# Substitutions in a nanobody against the Clos_1766 MPN domain

The target was the MPN domain of UPF0758 protein Clos_1766 from Alkaliphilus oremlandii.

Target sequence: KIKGPDDVSNLLMEEMRYLNKEIFNILLLTTKHDIIAIENISVGSLNASIVHPREVFNRAIKRSSSAIILAHNHPSGDPNPSGEDINITKRLIEAGNIIGISVLDHIIIGDGVYFSMKEHKLI

Starting nanobody, numbered sequentially: EVQLVESGGGLVQPGGSLTLSCAASGFTVSNAFNAWYRQAPGKKRELVAFINTAGSLYYMDSVKGRFTISRDNAKNSVYLQMNSLRAEDTAVYYCAAVPRGSSKRSWGQGTLVTVSS

All structures and outcomes here were computed, so experiments might show something different.

## Trial 1: T53R and R105L

Binder T53, in CDR2, hydrogen-bonded to target D78. R105, in CDR3, lay against target H120 and bonded to the E119 and H120 backbones, close to the positive K121. Following T53R and R105L, the complex was predicted to be slightly more stable, and this became the baseline.

R53 took over a salt bridge to target D78 from binder R100, while L105 kept only the packing on H120. Relief of charge repulsion may have helped, but neither substitution was isolated here.

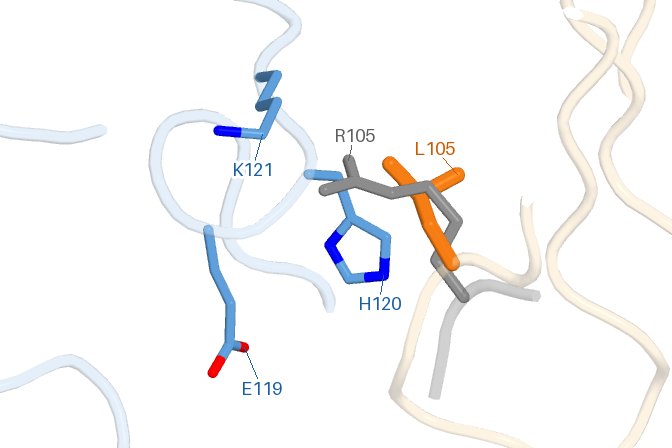
R105L beside target E119, H120 and K121, with the old side chain gray, the new one orange and target residues blue. Here and below, any dashes link polar atoms that lie close in one sampled model; a bond that most other predictions lack is treated as absent in the text.

## Trial 2: R53T and K104R

Binder R53 was paired with target D78, and K104 in CDR3 only grazed target H120. The R53T/K104R variant was predicted to bind much more strongly, and both substitutions were kept.

T53 regained its hydrogen bond, while R104 stayed peripheral. Binder R100 returned to target D78 and bonded to the S76 backbone, and binder V98 settled against target F115. The shorter threonine may have made room for CDR3.

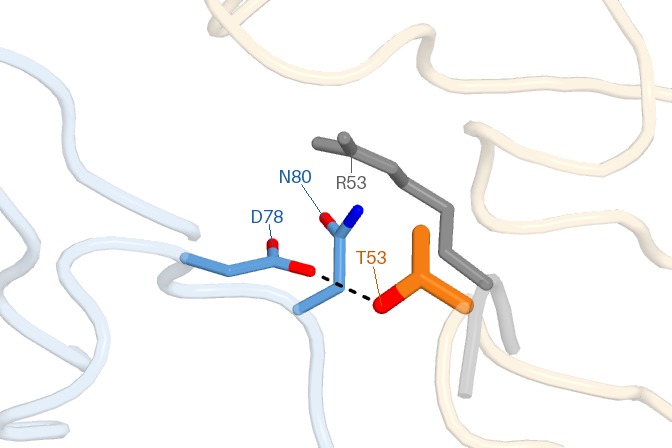
R53T beside target D78 and N80.

## Trial 3: Y58Q and L105N

Binder Y58, in CDR2, rested on the target helix at I86 and K90, and L105 lay against target H120. Y58Q with L105N rendered the nanobody a far weaker binder in the prediction, so the baseline stood.

No reliable binding pose emerged. Losing hydrophobic surface at either position could have been responsible.

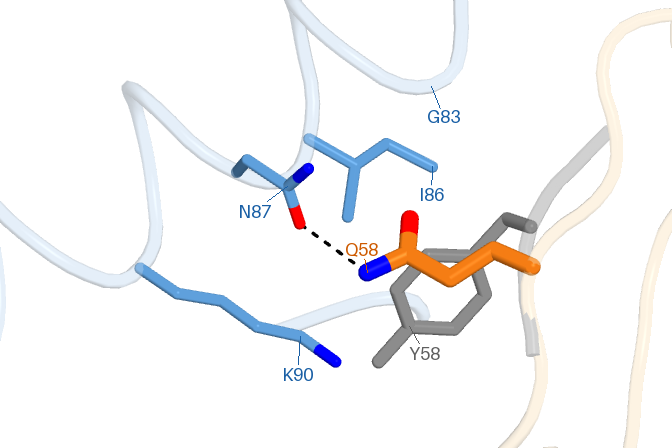
Y58Q beside target G83, I86, N87 and K90.

## Trial 4: S56N

Binder S56, in CDR2, sat against target S82 and hydrogen-bonded to the G83 backbone. S56N seemed to diminish predicted affinity sharply and was dropped.

The variant could not be placed with confidence. Asparagine may have been too long for a site so close to the target backbone.

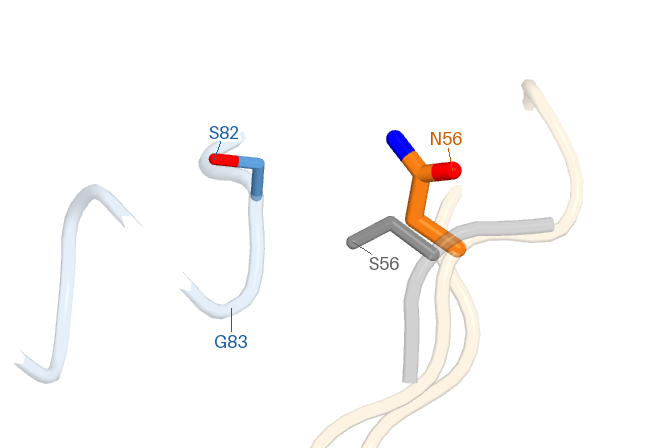
S56N beside target S82 and G83.

## Trial 5: F33Q

Binder F33, in CDR1, nestled among target N80, P81, F115 and L122. The model said F33Q greatly weakened the interface, so phenylalanine stayed.

The binding geometry became uncertain. A flexible, polar amide was probably a poor replacement for a ring in this largely hydrophobic patch.

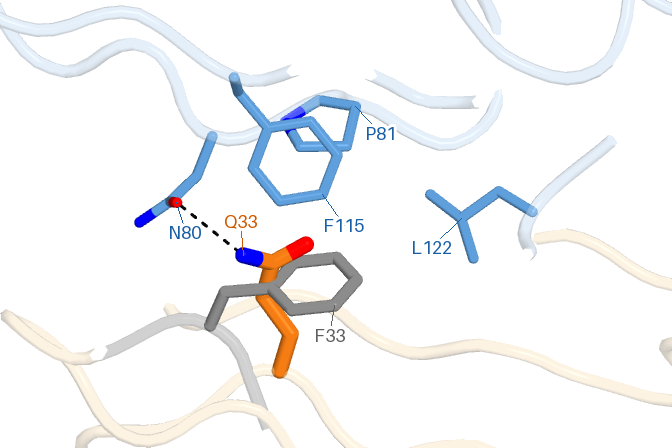
F33Q beside target N80, P81, F115 and L122.

## Trial 6: Y58E

This substitution put an acid in place of the binder ring covering target I86 and K90. Following Y58E, the modelled complex was far less stable, and the baseline was unchanged.

There was no dependable pose to inspect. Any attraction to target K90 apparently failed to repay the loss of aromatic packing.

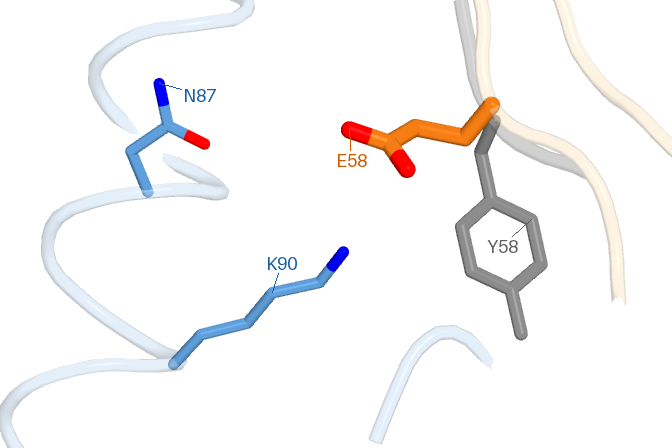
Y58E near target N87 and K90, with the old binder laid onto the new pose.

## Trial 7: F50Q and V98L

Binder F50, in CDR2, contacted target P81, S82, G83 and I86, while V98 in CDR3 touched target F115. The F50Q/V98L variant was expected to bind much less strongly and was set aside.

Q50 bonded to the target P81 backbone and still met I86, and L98 still reached F115. Despite some gains elsewhere, binder F33 lost target F115, and binder R100 lost target S76 and D78. Leucine may have crowded its neighbours, or burying glutamine may have been costly.

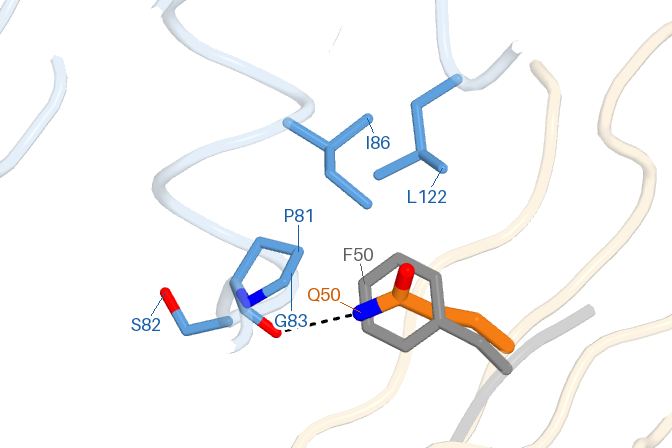
F50Q beside target P81, S82, G83, I86 and L122.

## Trial 8: T53R

Binder T53, hydrogen-bonded to target D78, was now changed alone. T53R rendered the binder far less potent in predicted binding, so threonine remained.

R53 formed a salt bridge with target D78 and a hydrogen bond to N80. However, binder R100 lost target D78 and S76, and binder V98 shifted from target F115 to H120. Arginine probably displaced CDR3, which also suggested that R105L had supplied the gain in trial 1.

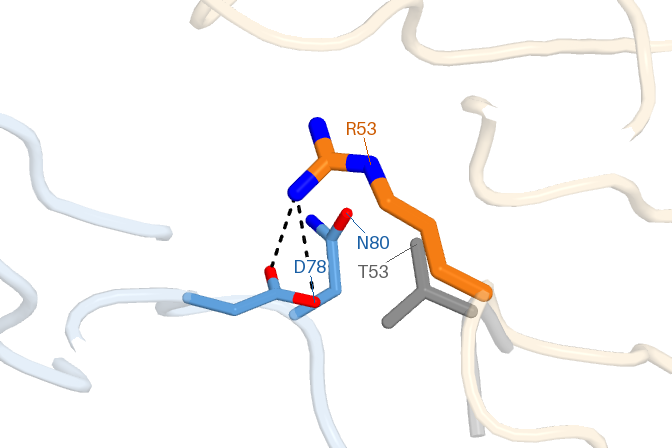
T53R beside target D78 and N80.

## Trial 9: F50S

Binder F50 spanned the target's P81 to G83 stretch and I86. F50S seemed to enhance computed affinity and entered the baseline.

S50 hardly reached target I86, but binder framework residue L47 now packed there, and binder Y58 gained target N87. Removing the bulky ring probably let these neighbours settle onto the helix.

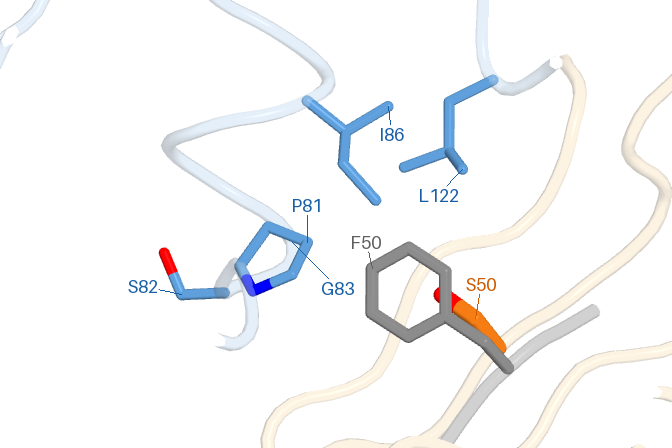
F50S beside target P81, S82, G83, I86 and L122.

## Trial 10: T53K and V98Q

Binder T53 bonded to target D78, and V98 leaned on target F115. According to the model, T53K with V98Q weakened the interface severely, and neither was kept.

K53 made little contact with D78, while Q98 retained F115 and added a hydrogen bond to target H120. Binder R100 gained a bond to the target G77 backbone but left D78, and binder S103 lost its backbone bond to H120. Either longer side chain could have disturbed CDR3.

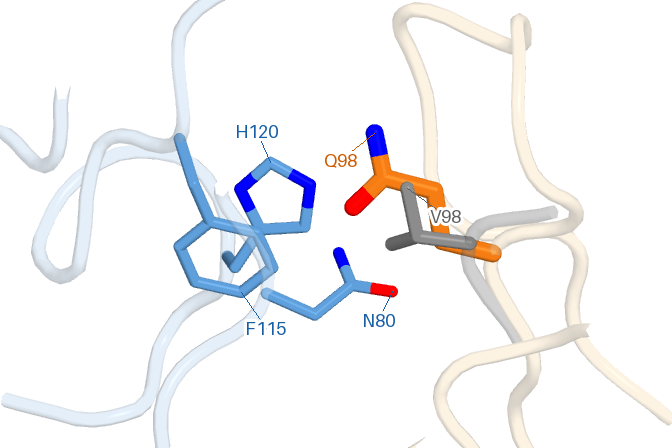
V98Q beside target N80, F115 and H120.

## Trial 11: Y58M

Binder Y58 now lay across target I86, N87 and K90. Following Y58M, the complex was computed to be much less stable, so tyrosine stayed.

No convincing pose was found. Hydrophobicity alone seemed insufficient, perhaps because the helix suited a broad, rigid ring.

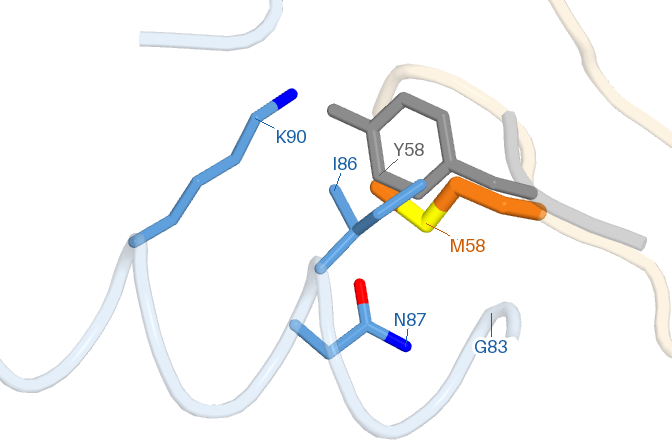
Y58M beside target G83, I86, N87 and K90.

## Trial 12: S50F and S103N

Binder S50 only brushed target I86, and S103 in CDR3 bonded through its backbone to target H120. The S50F/S103N variant was predicted to bind far less strongly and was discarded.

N103 kept the backbone bond, and F50 recovered its earlier contacts. Binder L47, Y58 and V98 lost target I86, N87 and F115, respectively. This resembled trial 9 in reverse, although S103N may have contributed.

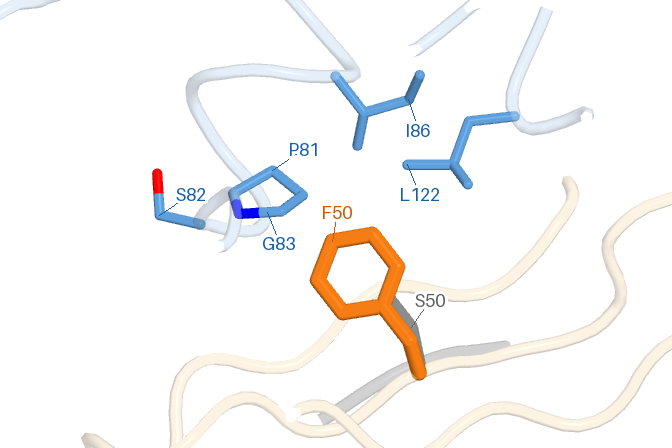
S50F beside target P81, S82, G83, I86 and L122.

## Trial 13: Y58E

Glutamate was tried again, now with binder S50 present and Y58 covering target I86, N87 and K90. Y58E rendered the modelled binder much less potent at binding, and the baseline held.

Its placement was again unreliable, suggesting that the ring mattered with either residue at binder position 50.

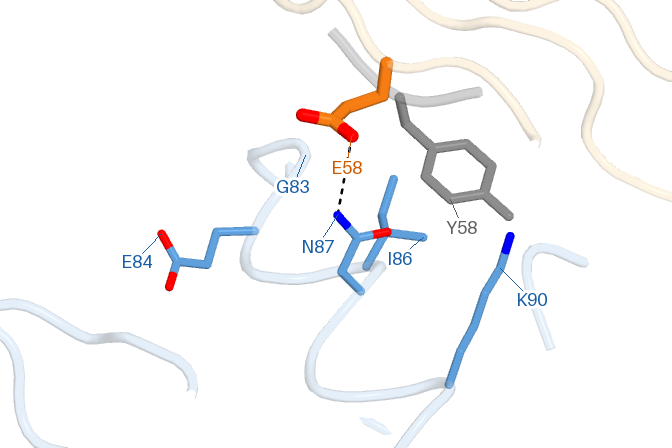
Y58E beside target G83, E84, I86, N87 and K90.

## Trial 14: S103R

Binder S103 held target H120 through a backbone hydrogen bond. S103R appeared to enhance predicted affinity and was carried forward.

R103 kept that bond, formed a salt bridge with target D6, and both packed against and hydrogen-bonded to target Y114. Binder V98 also gained H120. Arginine's reach probably let it engage surface unavailable to serine.

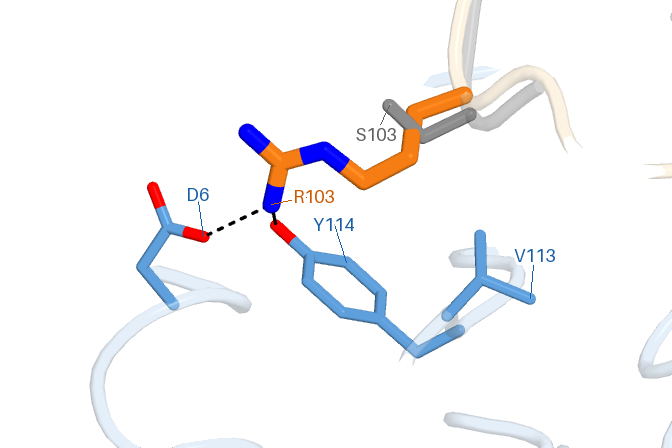
S103R beside target D6, V113 and Y114.

## Trial 15: R103Y

Binder R103 engaged target D6, Y114 and H120. The model said R103Y weakened the interface greatly, so arginine was retained.

No pose was trustworthy. Tyrosine could not form the salt bridge, and its stiff ring may also have fitted poorly.

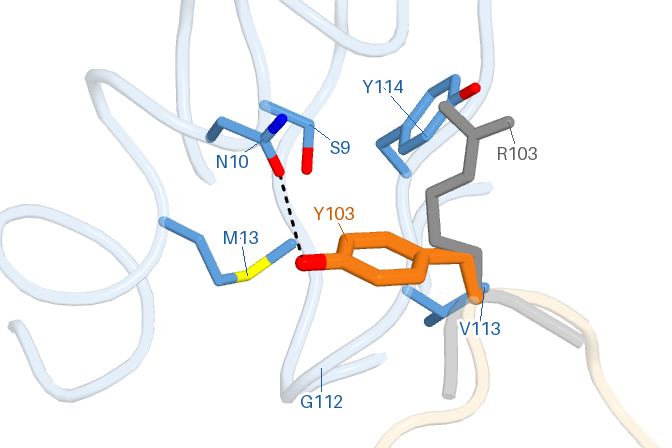
R103Y near target S9, N10, M13, G112, V113 and Y114, with the old binder laid onto the new pose.

## Trial 16: S102T and R103N

In CDR3, S102 skimmed target V113, while R103 contacted target D6, Y114 and H120. Following S102T and R103N, the predicted complex was about equally stable, and the baseline was kept.

T102 had no persistent contact, and N103 retained only the backbone bond to H120. Binder V98 traded its H120 packing for a backbone bond to target N80. That may have compensated, but the contacts did not fully explain why losing arginine cost so little.

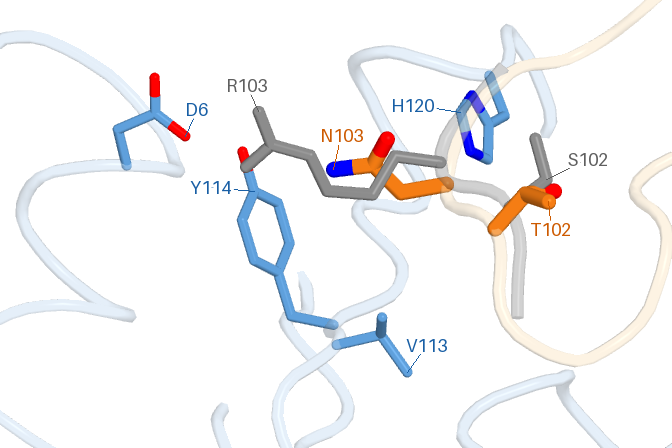
R103N and S102T beside target D6, V113, Y114 and H120.

## Trial 17: L57T

Binder L57, in CDR2, made only glancing contact with target G83. L57T seemed to leave computed affinity roughly intact and was not adopted.

T57 was just as peripheral, which probably explained the tolerance. A new salt bridge between binder R103 and target E119 brought no clear benefit.

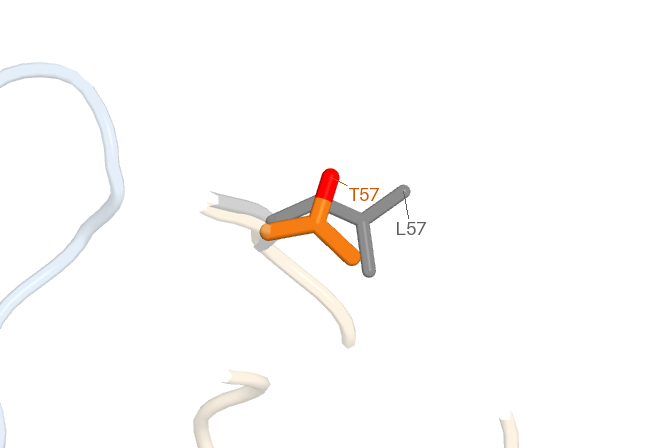
L57T, with no target residue close enough to be drawn.

## What the predictions favor

The best design came from trial 14. It carried F50S, S103R, K104R and R105L, had a confidently modelled interface, and was predicted to bind far better than the start.

Final sequence: EVQLVESGGGLVQPGGSLTLSCAASGFTVSNAFNAWYRQAPGKKRELVASINTAGSLYYMDSVKGRFTISRDNAKNSVYLQMNSLRAEDTAVYYCAAVPRGSRRLSWGQGTLVTVSS

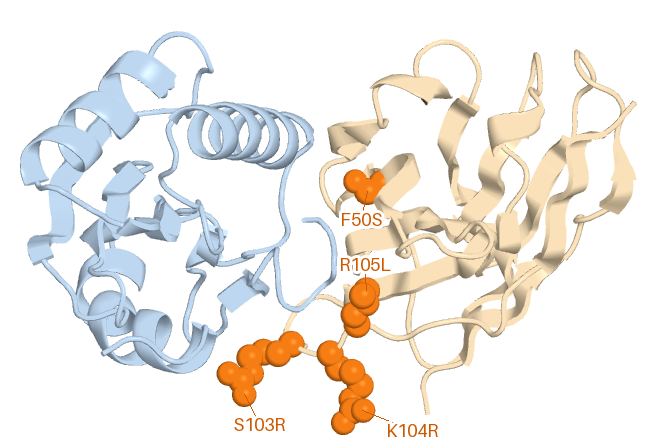
The final complex, with the target pale blue, the binder pale orange and side chains that differ from the start as orange spheres.

The predictions favor aromatic rings at binder positions 33 and 58, with F33 in the target's P81/F115/L122 patch and Y58 along its I86 to K90 helix. Nearby, they favor small polar side chains: S50 to leave room, T53 to bond to target D78, and S56 to meet the target G83 backbone.

In CDR3, they favor V98 against target F115, R100 against D78, and probably an uncharged L105 near H120 and K121. Arginine suits binder position 103, although asparagine paired with T102 did about as well, and both kept the backbone bond to target H120.

On the binder, the predictions argue against removing the rings at 33 or 58, adding bulk at 50 or 56, putting tyrosine at 103, or placing a long cation at 53, where it appears to displace R100 from target D78.